Mutational analysis of a minibinder against a Simiduia sigma factor

The binder covers a mostly helical surface of a sigma-70 family RNA polymerase sigma factor from Simiduia, where aliphatic side chains lie among polar and charged ones. All structures and binding outcomes here come from computation, and none has been measured.

The target sequence is: MKSNQDHAEQLWQQYASGIVRTLASYELDSQLREDLAQEIFCAIAQSVERILAAENPRAYVFRIAHNVAVDHVARQVRDKAETHEPGQLAQLQEQSSDAGSDCPAEQVHKNQQQAALARAVQQLAAPYRQVILLLLEDLSANEIADVLQVSAGAVRVRINRAKTELRSVLQDGRQ

The starting binder, of 72 residues, is: PSISSDESSEQLYYLIKIIVKIFIYEQDEDSEIVKKLKKLLKKFRKSLKNNPSEKTIKHLFKELLALIKKLP

Here is the predicted structure of the unmutated complex.
């Protein structure tokens, strides 16, 4: 029987690239994202038996990643609030929700159509970006709702908003 | 000034995959348009692995946009 550390490394090998892709929606700084990924690995390692026993291990892994990332954002906001005025706290929370400079779509700038679509994806608010990134990892709306702790209806609204915004960009952009 | 072609190609594929996933969300999986979009995504992946010309990428994007226009 494999050790929990062996299973944790296998789970990480399987899900790490998807997890890392979602971290851009929580943290802009690449070094802090690396630290966050390490924290997520440790949380996965502590939860191996629960993950393997889960009805949907994949969704469980992404929920762990989301919970660790949310705690990280909350710590960053608290630390800056101790040295900043209350207005900066609200701004920091908004900024964390809207993180996206390292979103993979944002880094595609080969021609006008690609740049317009990348900008449209980048301009989506962070809650839409989180849903889109989880949809890309083939989670259902119900699974995404569970990961993000919102209603399935809210997930559907966010996906449909993203569709509407992208369709508008496609209609307005010269092709 | 350019990044490696492998990294750039992965980023472009990821953008296209995001777009396809959003537009096929809750669509009929047996729809001919949905099937064509999934096939087009595979074409993008194969083409990007083979260091495609700019003209090839523009053609694939035009096909993508034409299929998206046909969705409700």
């Amino acid at each position: 029987m494999k050790s929990n550390q062996d299973h944790a490394e296998q789970l990480w090998q399987q899900y790490a690239s998807g997890i890392v892709r979602t971290l851009a929606s929580y943290e802009l700084d690449s070094q802090l994202r690396e630290d966050l990924a390490q924290e997520i690995f440790c949380a996965i390692a502590q939860s191996v038996e629960r993950i393997l026993a889960a009805e949907n291990p994949r969704a469980y892994v992404f929920r762990i990643a989301h919970n660790v990332a949310v705690d990280h954002v909350a710590r960053q906001v608290r630390d800056k609030a101790e040295t900043h005025e209350p207005g900066q706290l609200a701004q920091l929370q908004e900024q964390s929700s809207d993180a996206g400079s390292d979103c993979p779509a944002e880094q595609v700038h080969k021609n006008q159509q690609q740049a317009a679509l990348a900008r449209a994806v980048q301009q989506l608010a962070a809650p839409y970006r989180q849903v889109i990134l989880l949809l890309l990892e083939d989670l259902s709306a119900n699974e995404i709702a569970d990961v993000l702790q919102v209603s399935a209806g809210a997930v559907r609204v966010r996906i449909n908003r993203a569709k509407t915004e992208l369709r508008s960009v496609l209609q307005d952009g010269r092709q | 000034p350019s990044i490696s072609s492998d990294e750039s190609s992965e980023q472009l594929y990821y953008l296209i995959k995001i777009i396809v996933k959003i537009f096929i969300y809750e669509q009929d999986e047996d729809s001919e348009i949905v099937k064509k979009l999934k096939k087009l995504l595979k074409k993008f992946r194969k083409s990007l692995k083979n260091n495609p010309s700019e003209k090839t990428i523009k053609h694939l994007f035009k096909e993508l946009l034409a299929l998206i226009k046909k969705l409700p």

The binder's first helix lies against target Leu117, Ile132, Leu136 and Leu166. The following loop reaches Arg156, while the third helix and tail approach Leu170 and Arg167. Residues numbered above 100 belong to the target, and lower numbers to the binder unless marked otherwise. Each design mutates the incumbent, the best sequence so far, and is compared with it.

Design 1 combines F23I, E54R, I57V and L65I. Phe23 rests against Lys163, Leu166 and Arg167, and Leu65 against Leu170, while Glu54 and Ile57 only graze the target. Once these mutations are in the sequence, predicted affinity is about unchanged, and the incumbent stays. Ile23 retains only Arg167, and Ile65 loosens from Leu170. The binder shifts, bringing Ile18 onto Val121, which may help offset these losses.

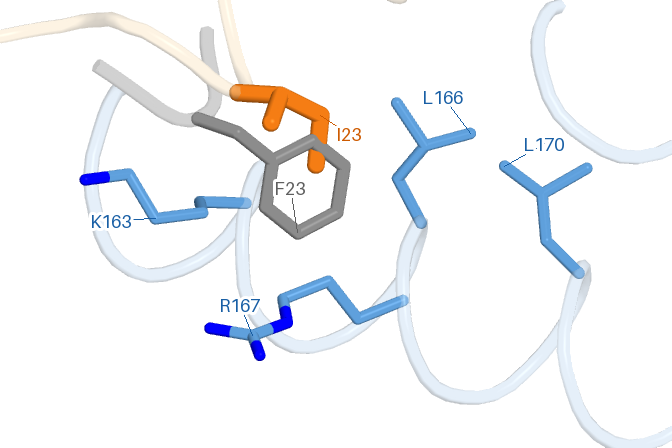
F23I beside target Lys163, Leu166, Arg167 and Leu170, with the old side chain gray, the new one orange and the target blue. These views use one predicted model apiece and draw its polar contacts as dashes; only those that persist from model to model count as bonds in the text.

Design 2 makes K17I, F23W, E26V and E54M. Lys17 lies on Leu136, Phe23 on the Leu166 patch and Glu54 near Lys110, and Glu26 forms a salt bridge with Arg156. Modelled binding is flat against the incumbent, which is retained. In a shifted pose, Ile17 and Trp23 keep their predecessors' partners. Val26 trades the salt bridge for packing against Asn160 and Lys163, so that ion pair appears replaceable.

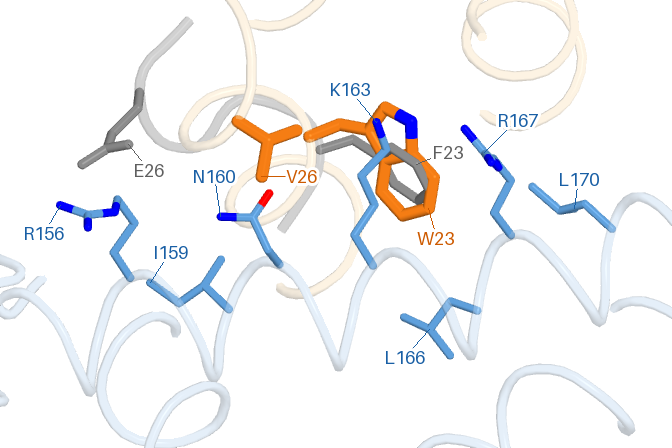
F23W and E26V with target Arg156, Asn160, Lys163, Leu166 and Arg167.

Design 3 pairs I22E with F23W. Ile22 sits among Ile132, Ala162, Lys163 and Leu166, beside Phe23. The pair seems highly unfavorable to predicted binding and is discarded. No reliable complex emerges. Since design 2 tolerates Trp23, the likelier cause is Glu22, whose carboxylate would be costly to bury in a largely nonpolar pocket.

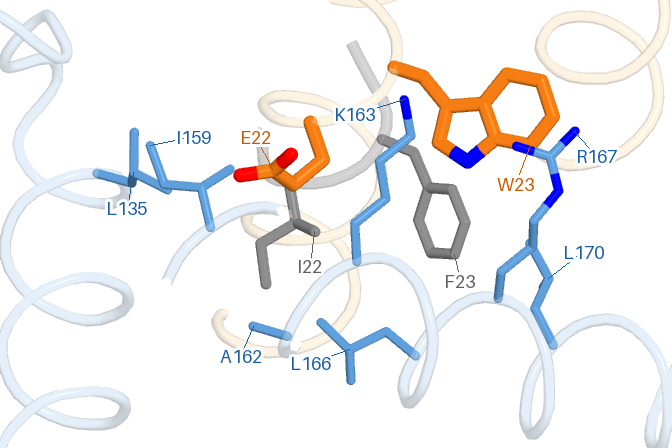
I22E and F23W with target Leu135, Ile159, Ala162, Lys163 and Leu166.

Design 4 introduces Q11E, Y14H, K17A and K21Y. Gln11 hydrogen-bonds to Gln107, and Tyr14 to target Arg21 while also touching Leu133 and Leu136. Lys17 lies on Leu136, and Lys21 touches Leu135 and pairs with Asp138. With these mutations, expected affinity is far lower, and none is kept. The binder cannot be placed confidently. Removing both lysines near the acidic Asp138 is a plausible cause, though it is not isolated.

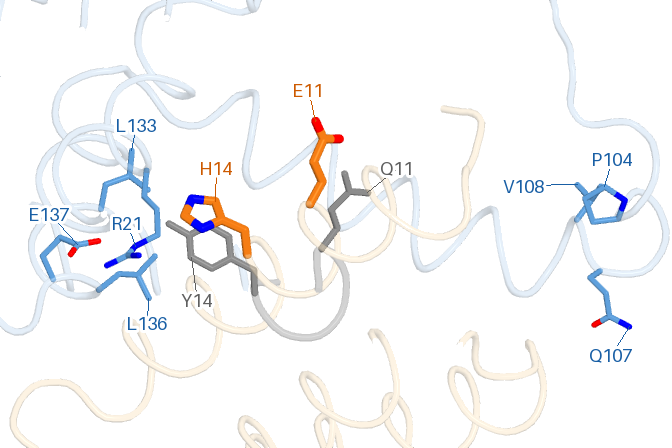
Y14H and Q11E with target Arg21, Gln107, Leu133 and Leu136.

Design 5 applies F23L and L65E, at the residues covering Leu166 and Leu170 respectively. Computed binding is down, so the incumbent stands. Leu23 holds only Arg167, Glu65 makes no lasting contact, and Leu15 leaves Leu117. Design 1 absorbs a similar loss at position 23, which casts suspicion on the charge introduced beside Leu170.

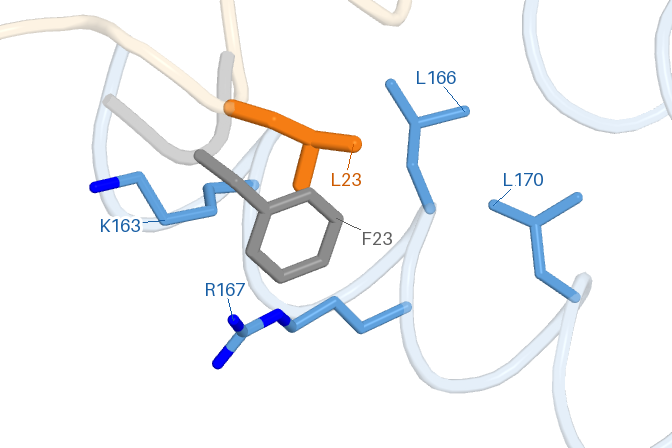
F23L with target Lys163, Leu166, Arg167 and Leu170.

Design 6 carries E54Y and L71D. Glu54 brushes Lys110, and the backbone of Leu71 hydrogen-bonds to Arg167. These mutations appear strongly detrimental to modelled binding and are dropped. No dependable pose is found. The contacts do not explain this, since aspartate could make the same backbone bond.

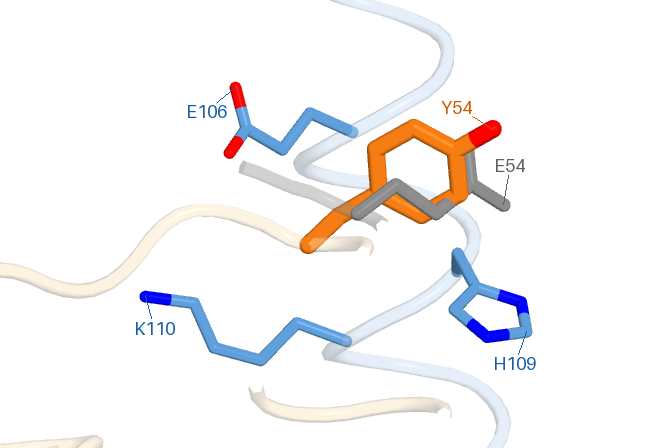
E54Y with target Glu106, His109 and Lys110.

Design 7 joins L12T, Y14E, F23L and E54Q. Leu12 contacts Gln114, Tyr14 covers Leu133, Leu136 and target Arg21, Phe23 covers Leu166, and Glu54 is peripheral. Once they are made, predicted affinity falls steeply, leaving the incumbent in place. The model yields no trustworthy arrangement. Smaller or more polar residues at several packing positions probably remove too much nonpolar surface.

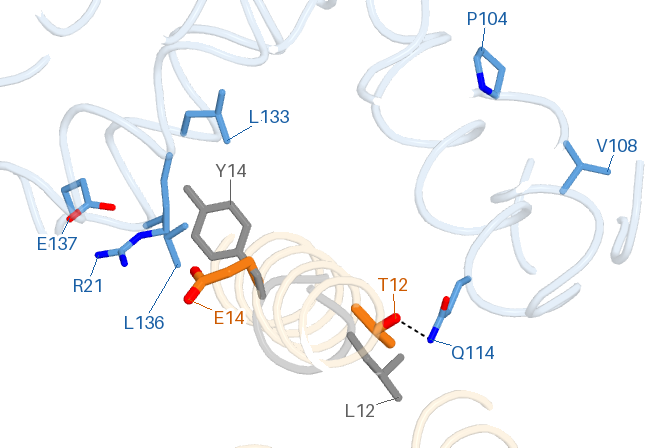
Y14E and L12T with target Arg21, Gln114, Leu133 and Leu136.

Design 8 makes Y14H and E54K, replacing the tyrosine bonded to target Arg21 and the glutamate near Lys110. Predicted binding is up, and this design becomes the incumbent. His14 still lies against target Arg21 and Leu136, without the hydrogen bond, and Lys17 gains a salt bridge to Asp138. That bridge may account for the gain, as Lys54 itself faces a like charge in Lys110. Neither mutation can be credited alone, but His14 is evidently compatible with the site, despite design 4.

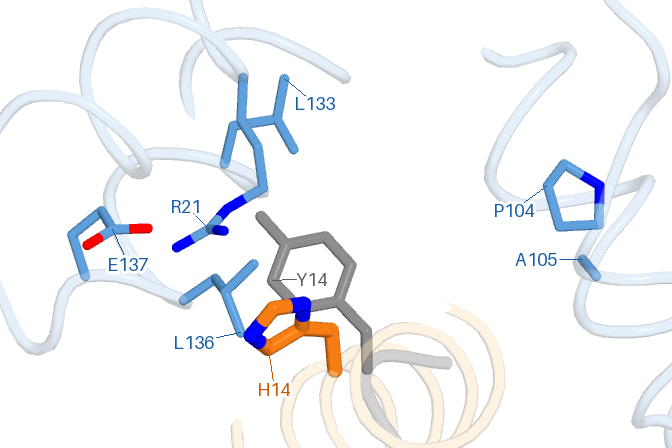
Y14H with target Arg21, Leu133, Leu136 and Glu137.

Design 9 tries I18M, Y25T and P72T. Ile18 touches Val121, Ile132 and Leu136, Tyr25 spans Ala141, Arg156 and Ile159, and Pro72 bonds to Arg167 through its backbone. The set seems very unfavorable to predicted binding and is not adopted. Met18 keeps its partners, but Thr25 gives up Ala141 and Arg156 while picking up Leu135. Thr72 only grazes Arg167, and His14 loses its packing. Threonine is probably too short to replace the ring, although the losses are spread along the interface.

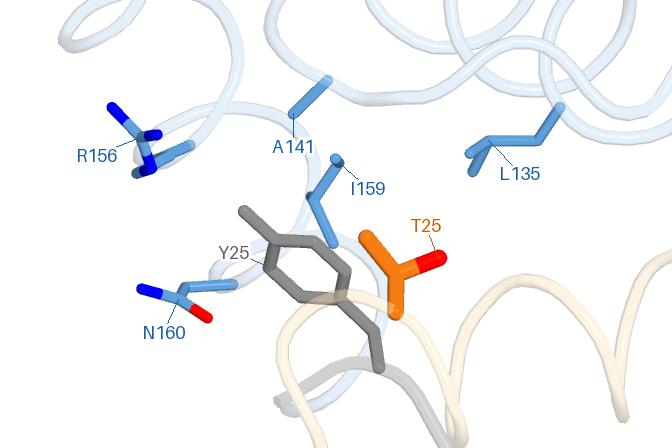
Y25T with target Leu135, Ala141, Arg156 and Ile159.

Design 10 comprises S9N, L65R and I68V. Ser9 has no stable partner, Leu65 lies on Leu170, and Ile68 skims Arg167 and Leu170. With these in place, modelled affinity is lower, and the incumbent remains. Arg65 keeps Leu170 and hydrogen-bonds to Gln113, and Val68 draws closer to the target, but Lys17 loses a hydrogen bond to the Leu136 backbone. As in design 5, a charge at position 65 may suit this nonpolar spot poorly.

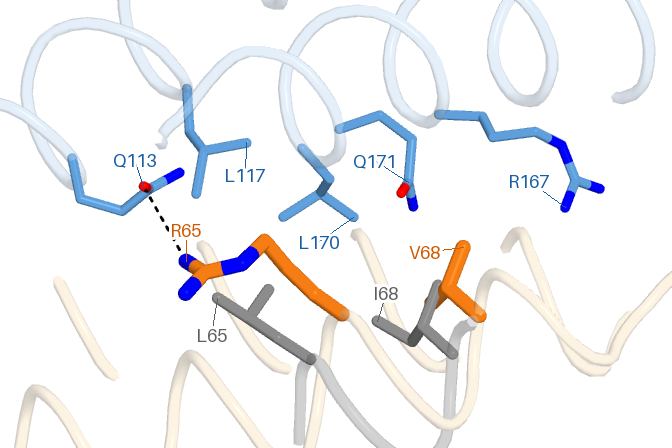
L65R and I68V with target Gln113, Leu117, Arg167 and Leu170.

Design 11 brings S9L, Q11V and K54D. Neither Ser9 nor Gln11 holds the target steadily in the incumbent, and Lys54 is close to Lys110. Computed binding is sharply down, and the mutations are set aside. Asp54 does contact Lys110, but the binder moves, Phe61 leaves Gln114, and Lys17 loses its bonds to Leu136 and Asp138. Relieving a peripheral repulsion apparently cannot make up for these losses.

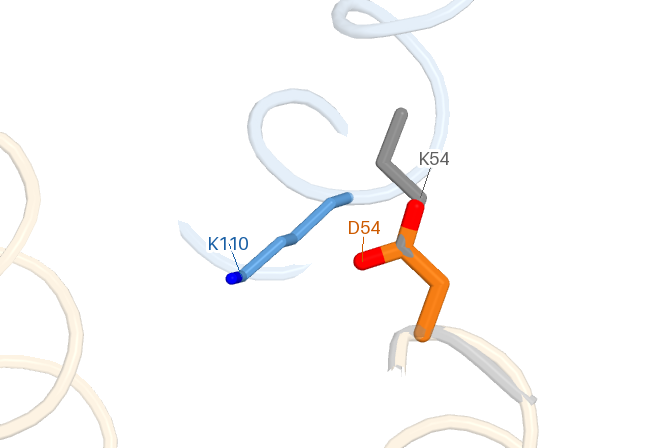
K54D beside target Lys110, with the old binder laid onto the new pose.

Design 12 contains L15A, Q27H and F61N. Leu15 contacts Ala118, Gln27 grazes Lys163, and Phe61 lies over Gln114 and Leu117. The combination appears to weaken predicted binding and is not retained. Ala15 still touches Ala118, but Asn61 scarcely reaches Leu117, and the shifted pose disengages His14. Shrinking both hydrophobic side chains probably leaves this target helix poorly covered.

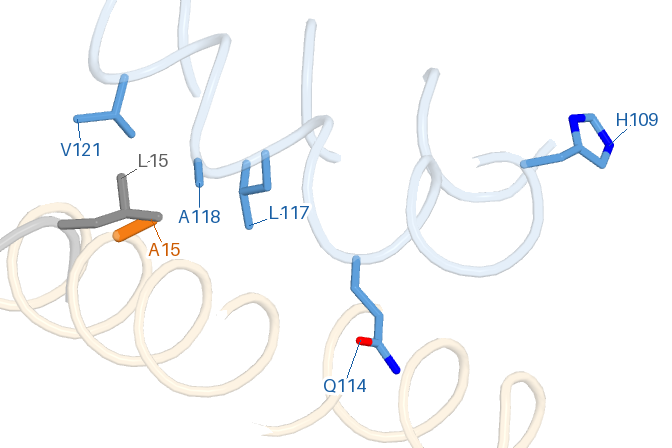
L15A with target Gln114, Leu117, Ala118 and Val121.

Design 13 makes D6S and K62S, at positions without persistent target contacts. Once both are present, expected affinity is essentially the same, so the incumbent is kept. The serines do not engage the target either, consistent with positions outside the interface.

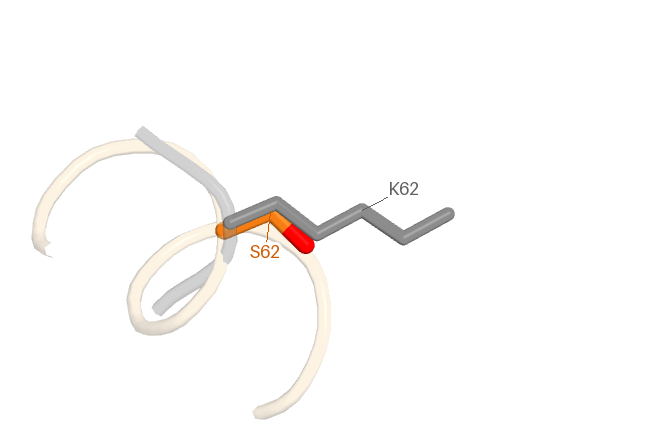
K62S, with no target residue near enough to be drawn.

Design 14 combines I19L, I22V, K35I and K62S. Ile19 touches Leu117, and Ile22 touches Ile132, Ala162 and Lys163, while neither lysine holds the target. Modelled binding is up, and all four mutations enter the incumbent. Leu19 keeps Leu117, Val22 keeps Ile132 and Lys163, and positions 35 and 62 remain out of contact. A subtly better hydrophobic fit is possible, but no new contact explains the gain.

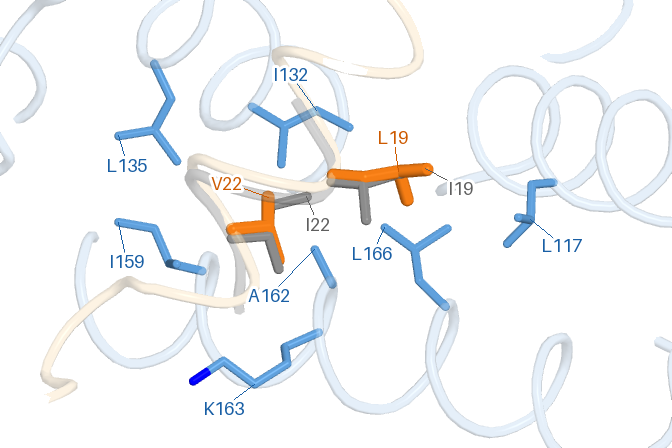
I22V and I19L with target Leu117, Ile132, Ala162, Lys163 and Leu166.

Design 15 introduces E10Y, L12R, L15V and V22M. Glu10 grazes target Arg21, Leu12 meets Gln114, Leu15 covers Leu117 and Ala118, and Val22 lies against Ile132 and Lys163. Together they seem severely unfavorable to predicted binding and are discarded. No convincing complex forms in the model. Methionine may crowd a pocket that accepts valine and isoleucine, though the new charge at 12 or the shorter residue at 15 could also be responsible.

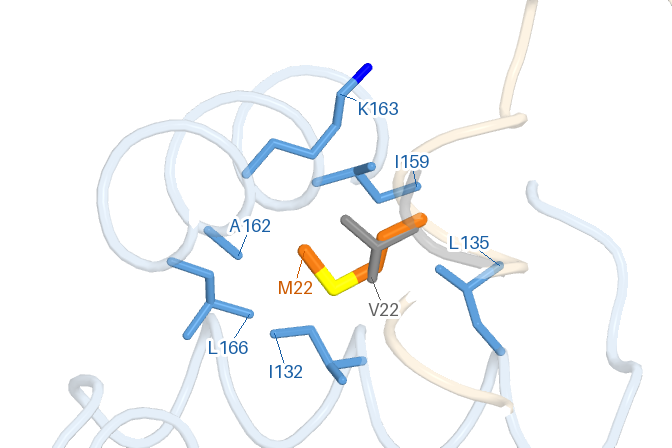
V22M with target Ile132, Leu135, Ile159, Ala162, Lys163 and Leu166.

Design 16 makes L12I, H59Y and L60F. Leu12 lies on Gln114, whereas His59 and Leu60 have no steady target partner. With these mutations, predicted affinity is higher, and the design becomes the incumbent. Ile12 keeps Gln114, and the new aromatics stay off the target. Leu19 now reaches Leu166 and Leu65 reaches Leu117, although Ile18 leaves Val121. Repacking within the binder may seat its helices better.

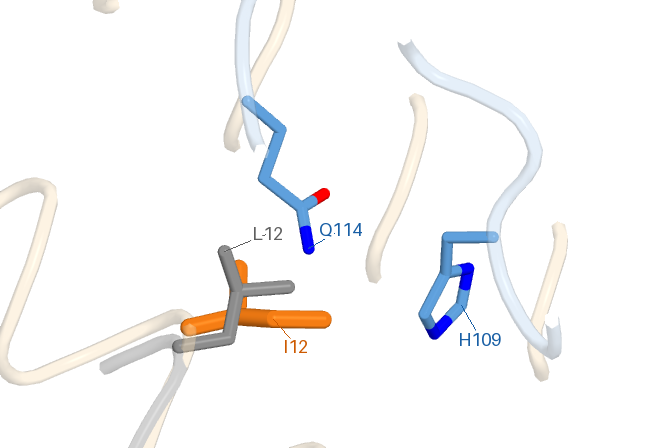
L12I with target His109 and Gln114.

Design 16 is the best overall, with a confidently modelled interface and far stronger predicted binding than the start. It carries L12I, Y14H, I19L, I22V, K35I, E54K, H59Y, L60F and K62S.

Its sequence is: PSISSDESSEQIYHLIKILVKVFIYEQDEDSEIVIKLKKLLKKFRKSLKNNPSKKTIKYFFSELLALIKKLP

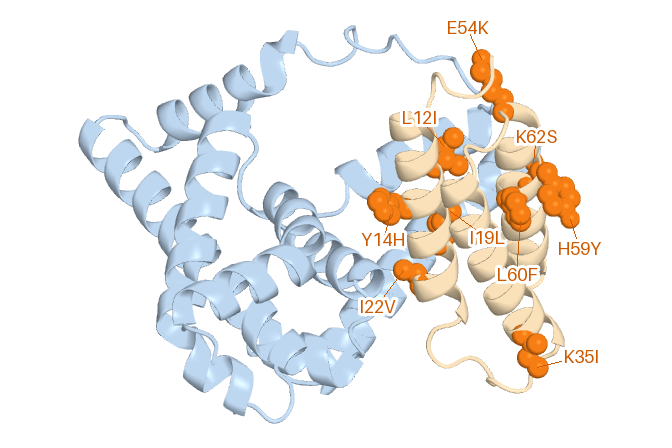
The final complex, with the target pale blue, the binder pale orange and side chains differing from the start as orange spheres.

For this target, the predictions favor a continuous hydrophobic face. Aliphatic residues at binder positions 12, 15, 18 and 19 cover Gln114, Leu117, Ala118, Ile132, Leu136 and Leu166, and a compact branched residue at 22 fits between Ile132 and Lys163. Phe61 and Leu65 extend this face from the third helix. An aromatic at 23 covers Leu166 and its neighbors most fully, although isoleucine is tolerated in one combination. At the edges, the favored arrangement places a ring at 14 against target Arg21 and Leu136, lysines at 17 and 21 beside Asp138, and tyrosine at 25 across Ala141, Arg156 and Ile159. The salt bridge from Glu26 to Arg156 appears optional.

The predictions disfavor charge at 22 or 65, removal of both lysines near Asp138, and smaller side chains at 15, 25 or 61. Because every design changes several residues together, these preferences remain inferences about the individual positions.